# Case study: an antibody Fv against an antibiotic biosynthesis monooxygenase

The target is an antibiotic biosynthesis monooxygenase from a Deltaproteobacteria bacterium.

Target sequence: MALTKIIIERKIKPGMENEFKRLMQEVLSRAVHSDGFISGETLQSVDDPTLYVTISQWKDISFWNDWVNSTERKKRQEEYERILSEPTRILALRYE

Starting antibody, heavy and light variable domains: VH: EVQLQESGPSLVKPSQTLSLTCSVTGVSQGFVLQNWIRKFPGNKFEYMGYIYSEELIFYNPSLKSRISFTRDTSKNQFYLKLNSVTTEDTATYYCAILTLEIWGAGTTVTVSS VL: DVVMTQSPVSLPVSLGDQASISCRSSQSLDDDDGNAYVHWFLQKPGQSPKLLIYKVSKRQSGVPDRFSGSGSGTDFTFKISRVEAEDLGVYFCFQKSFEPPTFGGGTKLEIK

Folding the sequences together gives this model.
Amino acid sequence: MALTKIIIERKIKPGMENEFKRLMQEVLSRAVHSDGFISGETLQSVDDPTLYVTISQWKDISFWNDWVNSTERKKRQEEYERILSEPTRILALRYE
Amino acid sequence: EVQLQESGPSLVKPSQTLSLTCSVTGVSQGFVLQNWIRKFPGNKFEYMGYIYSEELIFYNPSLKSRISFTRDTSKNQFYLKLNSVTTEDTATYYCAILTLEIWGAGTTVTVSS
Amino acid sequence: DVVMTQSPVSLPVSLGDQASISCRSSQSLDDDDGNAYVHWFLQKPGQSPKLLIYKVSKRQSGVPDRFSGSGSGTDFTFKISRVEAEDLGVYFCFQKSFEPPTFGGGTKLEIK
């Protein structure tokens, strides 16, 4: 099993915290049912409260690719981008 | 490796509350989606619901007035409570994760007076 | 709730035969991307269910290639190209496209 860790960095526009949390919950409620999803969490930066980092684990990269390229997930990503001060950054990582 | 183990009583009297524990090992970080499924005599499965977090729980509508899920993240344990049981709740109860890839061994619960 | 109607209920075979199991849903399971979330499990006596096929046709890691799945919409099929003794047991289809997720009634694969 090629365990894959996904790190998503999102920096939200000031004042958009409630919209971000609502959108995050909507995306999470669908992501946890994706084939290959193992676990996830979202954390707020201590030094920059507008920076949120989602860390998730997947059985392998193919399951993440199926989810991230799904129609629903793409629609949600467009909604995210409207409330971000910078484009979303995604790192897909593998254990070496 | 990821492993699941159900525990709890094998015999419960009608009208009592059934309490089961699912212990998960081998998943180190974050929240997992933990599912409860039961199999009745006669090879009939019922998906009971899931818990991911206190804010993300699903109960099968057929059970929602009687069932609750909780968890203890420090012990990596998940709990099922099913109130007001009848003989129709006699089943083998399973916990599962990874979209039902990994299952516990199951625990058979008989509801009988 | 989505009803998964599985047939046959019992499937007697000889070792080496091809086996085919049908599952029909009460409504289309296809999403906007054309994906259906139909899984197939085997439960042997005294064991917990084992996932064989997920997302209609994808074989779970470690599952022999004699197992396959196909279908879309409301009609789904599971096949074993050559039945071996270790394949005997009860097969279940399962959908998670709609809540609550639901199982088929099972197909017992047994020796003639």
């Amino acid at each position: 099993m090629a365990l894959t860790k996904i790190i998503i960095e999102r920096k939200i526009k000031p004042g958009m915290e409630n919209e971000f949390k609502r959108l995050m919950q909507e995306v999470l409620s669908r992501a946890v049912h994706s084939d290959g999803f193992i676990s996830g969490e979202t954390l707020q930066s201590v030094d920059d409260p507008t920076l949120y980092v989602t860390i998730s684990q997947w059985k392998d990269i193919s399951f993440w690719n199926d989810w991230v390229n799904s129609t629903e997930r793409k629609k949600r990503q467009e909604e995210y981008e409207r409330i971000l001060s910078e484009p979303t950054r995604i790192l897909a990582l593998r254990y070496e | 490796e990821v492993q699941l183990q159900e525990s709890g009583p094998s015999l419960v009297k009608p009208s009592q509350t059934l309490s089961l524990t699912c212990s998960v090992t081998g998943v180190s970080q974050g929240f997992v989606l933990q599912n409860w499924i039961r199999k009745f005599p006669g090879n009939k499965f019922e998906y009971m619901g899931y818990i991911y977090s206190e804010e993300l729980i699903f109960y099968n509508p057929s059970l929602k007035s009687r069932i609750s899920f909780t968890r203890d993240t420090s012990k990596n344990q998940f709990y099922l409570k099913l109130n007001s049981v009848t003989t129709e709740d006699t089943a083998t109860y399973y916990c599962a994760i990874l979209t039902l890839e990994i299952w516990g061994a199951g625990t058979t619960v008989t509801v009988s007076s | 709730d989505v009803v998964m109607t599985q047939s046959p209920v019992s499937l007697p075979v000889s070792l080496g035969d091809q086996a085919s199991i049908s599952c029909r849903s009460s409504q289309s399971l296809d999403d906007d991307d054309g994906n259906a979330y139909v899984h197939w499990f085997l439960q042997k006596p005294g064991q917990s269910p084992k996932l064989l096929i997920y997302k209609v046709s994808k074989r779970q890691s470690g599952v022999p290639d004699r197992f396959s799945g196909s279908g879309s919409g409301t009609d789904f099929t599971f096949k074993i190209s050559r039945v071996e003794a270790e394949d005997l047991g009860v097969y279940f289809c399962f959908q998670k496209s709609f809540e609550p997720p639901t199982f088929g009634g099972g197909t017992k694969l047994e020796i003639k």

Every structure and binding outcome described here is the output of a structure prediction model; none has been measured. Antibody residues are numbered sequentially along each chain.

## 1. Heavy-chain T99Q + light-chain D33I + Y54H + E99R

Heavy-chain Thr99 grazes target His33, Ser34 and Asp35. Light-chain Asp33 hydrogen-bonds to target Thr71, both side chain and backbone. Light-chain Tyr54 lies against target Asp35 and Phe63, while light-chain Glu99 only skims His33.

Together these mutations are predicted to be strongly damaging, so the incumbent stays. Gln99 reaches target Gly36 and Phe37, and Arg99 bonds to His33, but Ile33 loses both Thr71 hydrogen bonds and His54 keeps only Phe63. A likely factor is that isoleucine's side chain cannot hydrogen-bond; the four effects cannot be separated.

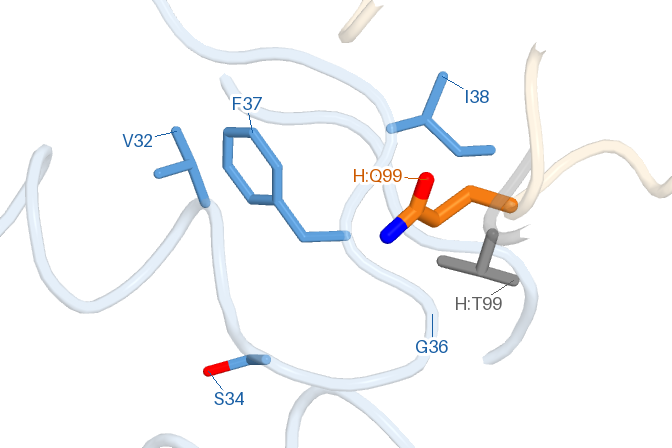
Heavy-chain T99Q, with the old side chain in gray, the new one in orange and target residues Val32, Ser34, Gly36, Phe37 and Ile38 in blue. Each close-up shows one of several predicted models, with close polar atoms joined by dashes; the text counts only contacts that most of the models share.

## 2. Heavy-chain L98D + light-chain D33E + Y54N + Q60N

Heavy-chain Leu98 packs against target Ile38. Light-chain Asp33 holds Thr71 and light-chain Tyr54 covers Asp35 and Phe63, as before; light-chain Gln60 makes slight contact with target Lys59.

Predicted affinity decreases sharply, and the incumbent is retained. The model finds no reliable placement for the mutant, so its new contacts cannot be read. One plausible contributor is the charge that L98D sets beside greasy Ile38, but the blame cannot be assigned to any single mutation.

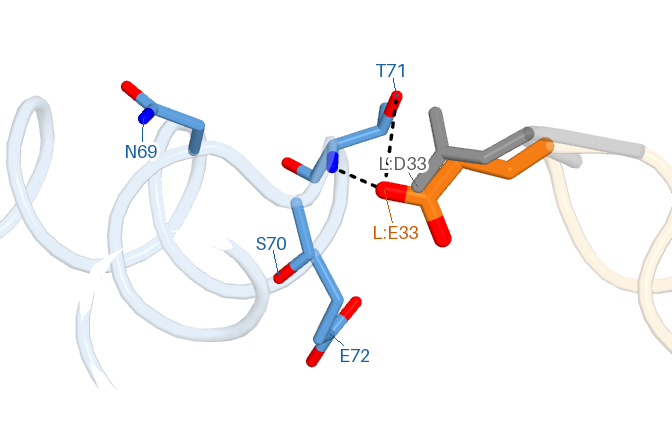
Light-chain D33E near target residues Asn69, Ser70, Thr71 and Glu72.

## 3. Heavy-chain Y52I

Heavy-chain Tyr52 spreads over target Leu28, Val32 and Phe37, and its side chain hydrogen-bonds to the backbone of Gly40.

This single mutation is expected to hurt, and the incumbent remains in place. Ile52 touches only Val32, and neighboring heavy-chain Leu56 loses its contacts with target Ser29 and Val32. New contacts from heavy-chain Phe31 to Glu41 and light-chain Asp32 to Thr71 do not compensate. The inference is that a small aliphatic side chain cannot replace the broad contact of an aromatic ring.

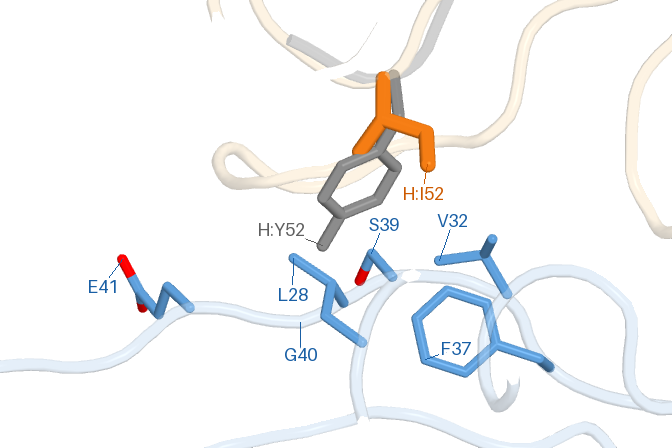
Heavy-chain Y52I among target residues Leu28, Val32, Phe37, Ser39, Gly40 and Glu41.

## 4. Heavy-chain Q29S + G30S + L33K + Y52M

Heavy-chain Gln29 uses its backbone to hydrogen-bond to target Ser39, and Gly30 brushes Ser39, Gly40 and Glu41. Heavy-chain Leu33 packs on target Val32, next to the Tyr52 contacts already described.

The mutant is far inferior by the score and is set aside. Its predicted placement is too uncertain to yield contacts. L33K puts a positive charge where a greasy side chain met Val32, which may contribute, though the four mutations arrive together.

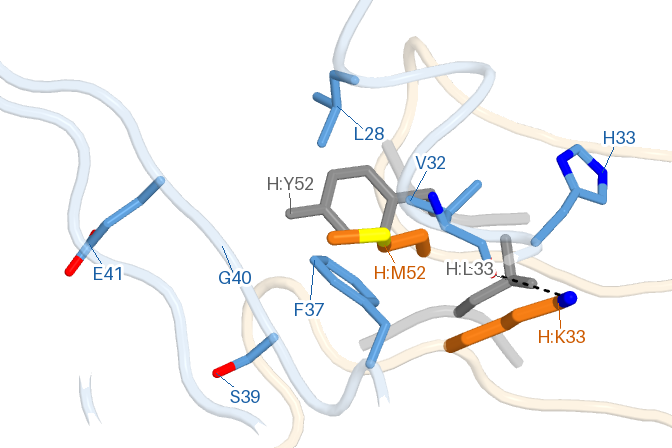
Heavy-chain Y52M and L33K near target residues Leu28, Val32, His33, Phe37, Ser39, Gly40 and Glu41.

## 5. Heavy-chain Y50P

Heavy-chain Tyr50 both packs on target His33 and hydrogen-bonds to it.

The mutation is predicted to be damaging; the incumbent carries on. Pro50 has no lasting contact with the target. The heavy chain also loses the Leu98 contact with Ile38 and the Glu101 salt bridge with Lys59, despite a new backbone hydrogen bond from Leu33 to Ile38. Proline has no aromatic ring to lay against His33, a probable part of the cost.

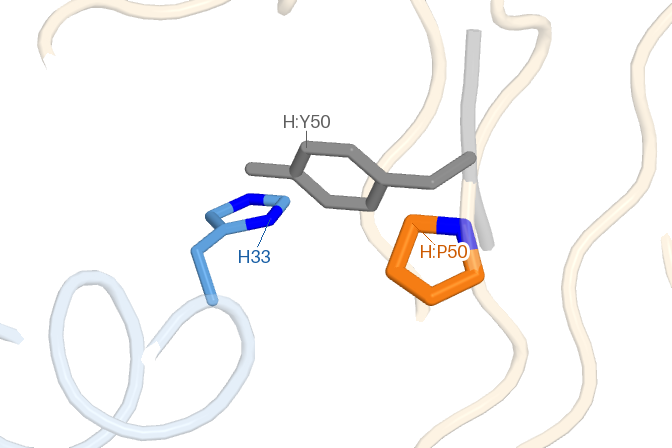
Heavy-chain Y50P beside target His33.

## 6. Heavy-chain Q29L

Heavy-chain Gln29 contributes a backbone hydrogen bond to target Ser39, not a side-chain one.

Predicted affinity decreases, and the incumbent is kept. Leu29 makes no lasting contact, and the bond to Ser39 disappears, although heavy-chain Phe31 now packs on Ser39 and Glu41. Leucine could in principle make the same backbone bond, so the loss probably reflects a local shift, not missing side-chain chemistry.

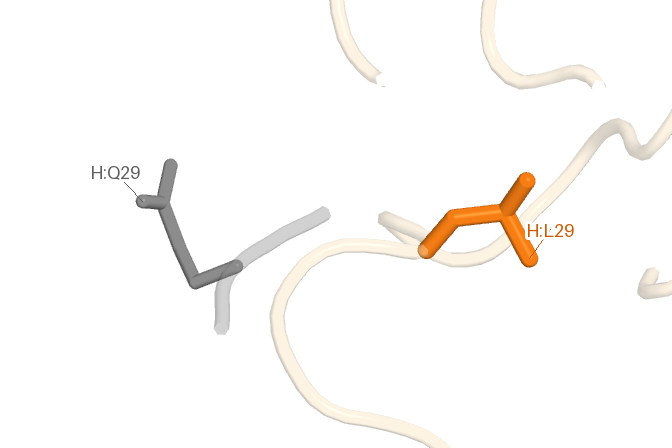
Heavy-chain Q29L, with no target residue close enough to be drawn.

## 7. Heavy-chain F31N

Heavy-chain Phe31 meets target Gly40 through a backbone-to-backbone hydrogen bond; its ring has no listed contact in the incumbent.

The mutation is predicted to be advantageous, and this mutant becomes the incumbent. Asn31 preserves the same backbone bond. The contacts do not explain the gain; they show only that exchanging a greasy ring for a small polar side chain sacrifices no listed interaction.

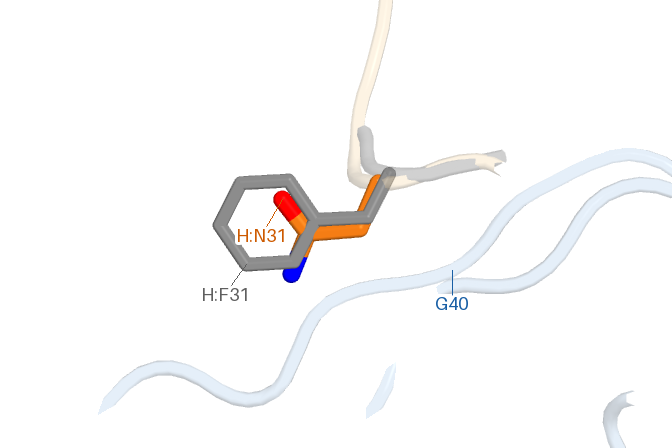
Heavy-chain F31N beside target Gly40.

## 8. Heavy-chain L33Y + L98V + light-chain D33N + Q60G

Heavy-chain Leu33 packs on target Val32 and His33, and heavy-chain Leu98 on Ile38. Light-chain Asp33 still bonds to Thr71, with light-chain Gln60 near Lys59.

This combination is expected to hurt badly, leaving the incumbent unchanged. Tyr33 actually gains Phe37 and a hydrogen bond to His33, and Val98 adds Gly36. On the light chain, however, Asn33 merely skims Thr71 and Gly60 loses touch. Losing the Asp33 hydrogen bonds may outweigh the heavy-chain gains, but the mutations are not tested separately.

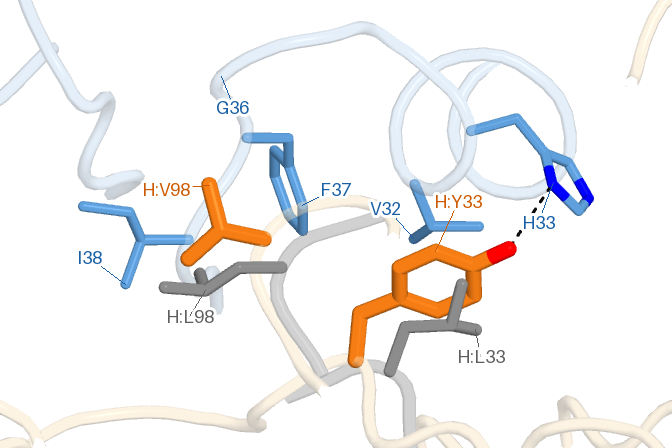
Heavy-chain L33Y and L98V near target residues Val32, His33, Gly36, Phe37 and Ile38.

## 9. Heavy-chain V32Y + Y52F + S53N + E101D

Heavy-chain Val32 packs on target Ser39. Tyr52 covers Leu28, Val32 and Phe37 and bonds to the Gly40 backbone. Ser53 has no lasting contact, and Glu101 forms a salt bridge with target Lys59.

The mutant is superior by the score and becomes the incumbent. Tyr32 extends its packing to Ile38, while Phe52 keeps all three greasy contacts and packs on Gly40 without the hydroxyl. The Asn31 side chain now bonds to the Gly40 backbone. These gains accompany the loss of the Lys59 salt bridge and the Gln29 bond to Ser39. Wider aromatic contact is a reasonable explanation, shared among four mutations.

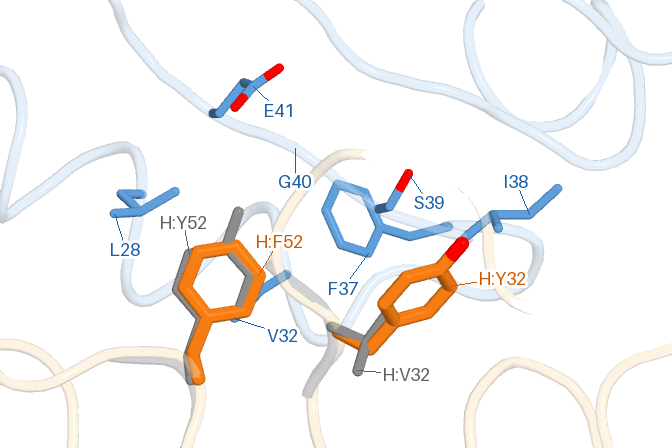
Heavy-chain Y52F and V32Y among target residues Leu28, Val32, Phe37, Ile38, Ser39, Gly40 and Glu41.

## 10. Heavy-chain L98H

In the incumbent, heavy-chain Leu98 no longer has a lasting contact with the target.

The mutation is predicted to be tolerated, with essentially no change, and the incumbent is not replaced. His98 packs on Ile38, and heavy-chain Asp101 forms a salt bridge with Lys59. In exchange, Tyr32 loses Ile38, Phe52 loses Gly40 and Thr99 loses Ser34. Gains and losses appear to offset one another.

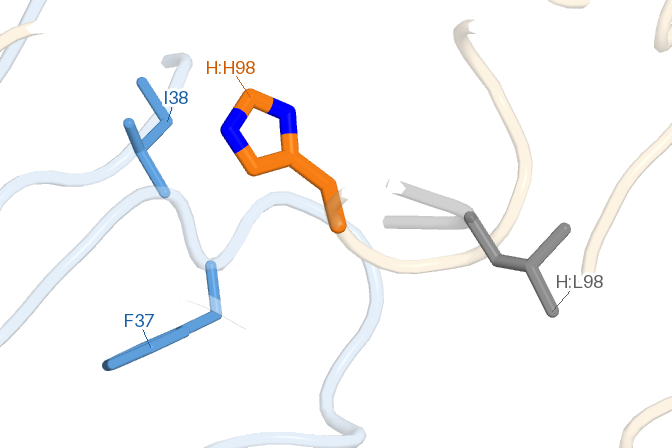
Heavy-chain L98H near target residues Phe37 and Ile38.

## 11. Heavy-chain Y32R + N53G

Heavy-chain Tyr32 packs on target Ile38 and Ser39; heavy-chain Asn53 just reaches Leu28.

Predicted affinity decreases, so the incumbent holds. Arg32 keeps Ser39 but not Ile38, and Gly53 makes no lasting contact. The Asn31 side-chain bond to Gly40 also vanishes, even as Asp101 gains a salt bridge with Lys59. Charged arginine is probably a poorer partner for greasy Ile38 than tyrosine, though N53G may share the cost.

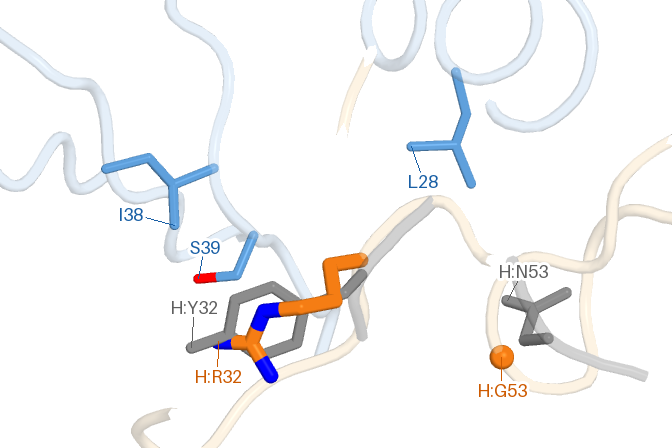
Heavy-chain Y32R and N53G near target residues Leu28, Ile38 and Ser39.

## 12. Heavy-chain L33Y + N53S

Heavy-chain Leu33 packs on target Val32 and His33, while Asn53 lightly touches Leu28.

The pair is inferior by the score and is not adopted. Tyr33 retains both contacts and adds a hydrogen bond to His33; Ser53 contributes nothing lasting. Elsewhere, heavy-chain Ser28 loses its bond to Gln57, Glu55 its backbone bond to Gln25, and light-chain Lys55 its contact with Asp35. The bulkier Tyr33 may disturb these neighbors, but the pair does not isolate it.

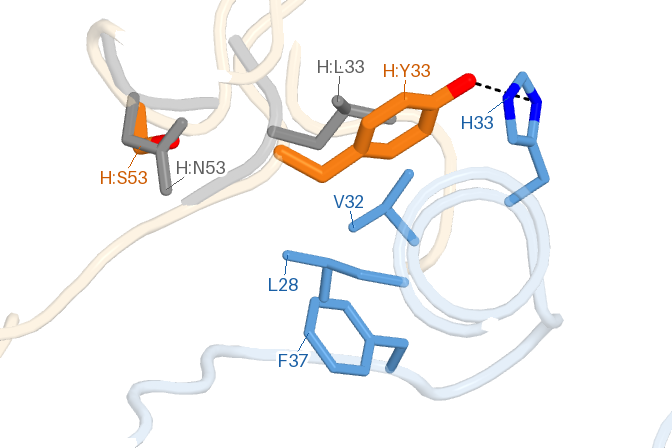
Heavy-chain L33Y and N53S near target residues Leu28, Val32, His33 and Phe37.

## 13. Heavy-chain Y32Q + Y50F + L56I + light-chain D33P

Heavy-chain Tyr32 packs on Ile38 and Ser39, Tyr50 on His33, and Leu56 on Leu28, Ser29 and Val32, all on the target. Light-chain Asp33 supplies the Thr71 bonds.

Taken together, the mutations are predicted to be neutral, and the incumbent stays. The antibody shifts on its target. Gln32 loses Ile38 and Pro33 loses Thr71, but Phe50 adds Val32 to His33, and Ile56 preserves every Leu56 contact. Retained greasy packing may offset the lost polar contacts; individual effects remain hidden.

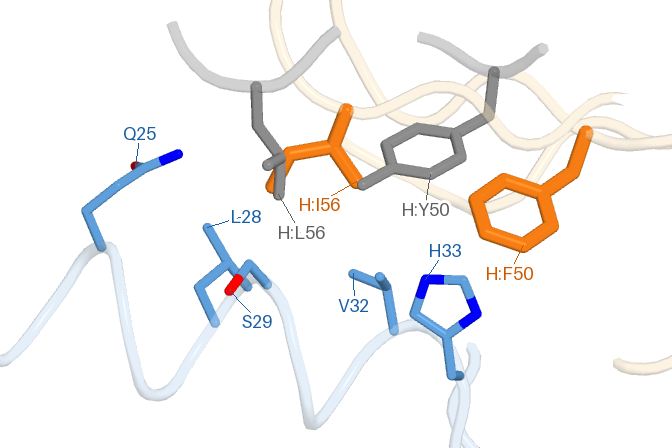
Heavy-chain L56I and Y50F near target residues Gln25, Leu28, Ser29, Val32 and His33.

## 14. Light-chain D32E + K96Y

Light-chain Asp32 packs on target Thr71. Light-chain Lys96 forms a salt bridge with target Asp35, and its side chain bonds to the His33 backbone.

This mutant is predicted to be advantageous and becomes the incumbent. Glu32 keeps Thr71 and adds a salt bridge with Lys75; Tyr96 exchanges the old bonds for packing on Asp35 and a hydrogen bond to it. Glutamate's extra length plausibly helps it reach Lys75, but the gain belongs to the pair.

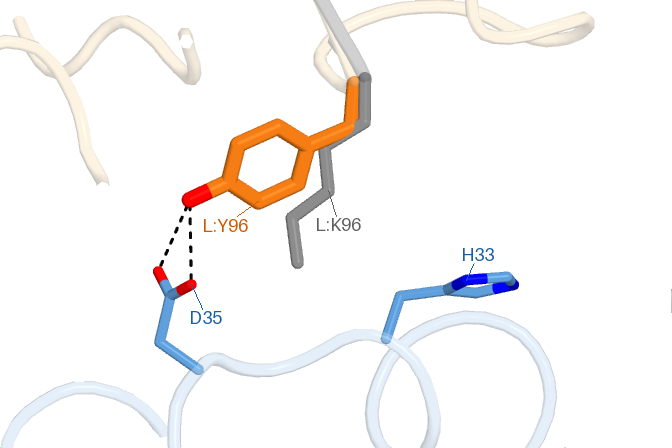
Light-chain K96Y near target residues His33 and Asp35.

## 15. Heavy-chain L56S + light-chain Y37W

Heavy-chain Leu56 packs on target Leu28, Ser29 and Val32; light-chain Tyr37 grazes Asp35.

The combination is expected to be severely damaging, and the incumbent survives. Ser56 only brushes Gln25 and Leu28, while Trp37 skims His33. Light-chain Lys55 switches its salt bridge from Asp66 to Asp35, and Tyr96 loses Asp35 altogether. Small, polar serine cannot supply leucine's greasy contact, a likely but not isolated cause.

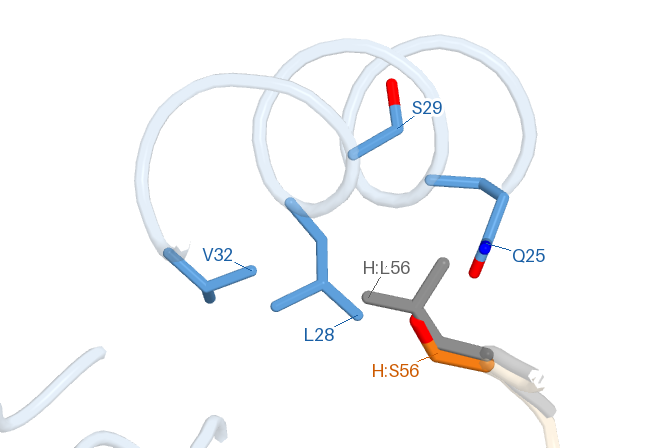
Heavy-chain L56S near target residues Gln25, Leu28, Ser29 and Val32.

## 16. Heavy-chain G30A + light-chain D33E + K55R + Y96R

Heavy-chain Gly30 brushes Ser39, Gly40 and Glu41. On the light chain, Asp33 bonds to Thr71, Lys55 pairs with Asp66, and Tyr96 packs on and bonds to Asp35.

Predicted affinity falls steeply, and the mutant is rejected. Glu33 keeps just one Thr71 hydrogen bond, Arg55 moves its salt bridge to Asp35, and Arg96 turns to His33. Light-chain Glu32 and Tyr54 also lose packing on Thr71 and Phe63. Positive charge is conserved at position 55, so charge alone does not preserve this arrangement; the responsible mutation is unresolved.

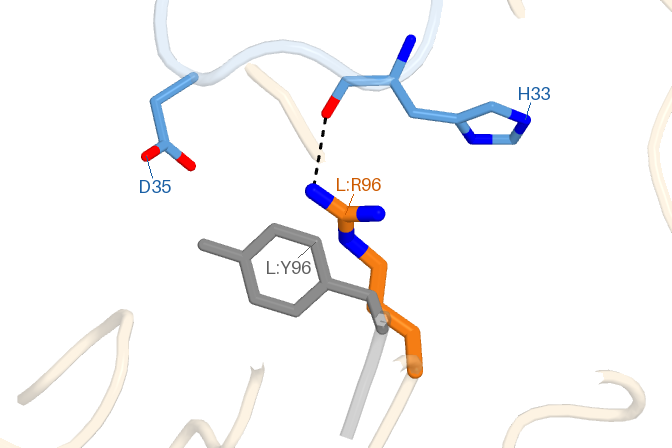
Light-chain Y96R near target residues His33 and Asp35.

## The best design

The best design is the mutant from trial 14, which combines heavy-chain F31N, V32Y, Y52F, S53N and E101D with light-chain D32E and K96Y. Its predicted improvement over the starting antibody is large.

Final antibody, heavy and light variable domains: VH: EVQLQESGPSLVKPSQTLSLTCSVTGVSQGNYLQNWIRKFPGNKFEYMGYIFNEELIFYNPSLKSRISFTRDTSKNQFYLKLNSVTTEDTATYYCAILTLDIWGAGTTVTVSS VL: DVVMTQSPVSLPVSLGDQASISCRSSQSLDDEDGNAYVHWFLQKPGQSPKLLIYKVSKRQSGVPDRFSGSGSGTDFTFKISRVEAEDLGVYFCFQYSFEPPTFGGGTKLEIK

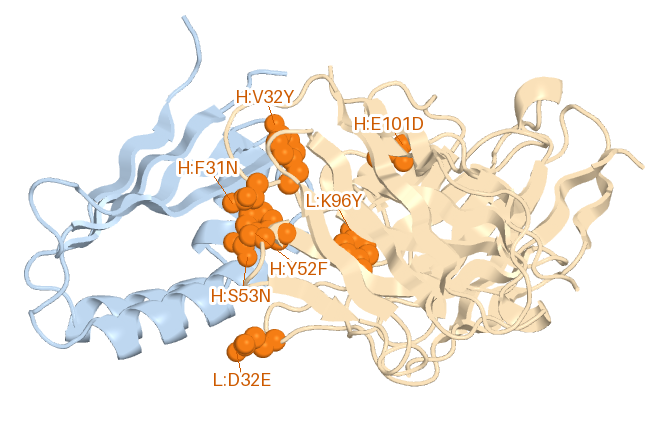
The whole final complex, with the target in pale blue, the antibody in pale orange and the side chains that differ from the start as orange spheres.

## What this target wants from a binder

The predictions favor a greasy, partly aromatic heavy-chain surface over target Leu28, Val32, His33, Phe37 and Ile38. Position 52 wants an aromatic ring: isoleucine alone hurts, whereas phenylalanine belongs to a favorable group. Position 50 should keep a ring against His33 and avoid proline. Leucine suits position 56, isoleucine appears tolerable, and serine appears risky. Leucine is also the safest choice at 33, since both groups containing tyrosine lose despite its added hydrogen bond.

At heavy-chain position 31, asparagine is clearly preferred to phenylalanine. Tyrosine at 32 looks favorable, with arginine doubtful. Gln29 is worth keeping even though its recorded bond comes from the backbone. Position 98 tolerates histidine, while aspartate there appears only in a failing group.

The light chain favors polar and charged partners: Glu32 for Lys75, Lys55 for Asp66, and Tyr96 for Asp35. Asp33 is a sensible default for Thr71, though its loss is tolerated in one combination, so it is not strictly essential. Tyr54 also merits keeping, as both groups that replace it fail. The broad caution is to avoid giving up greasy contact at the heavy-chain center, and to remember that an extra hydrogen bond does not guarantee a better predicted binder.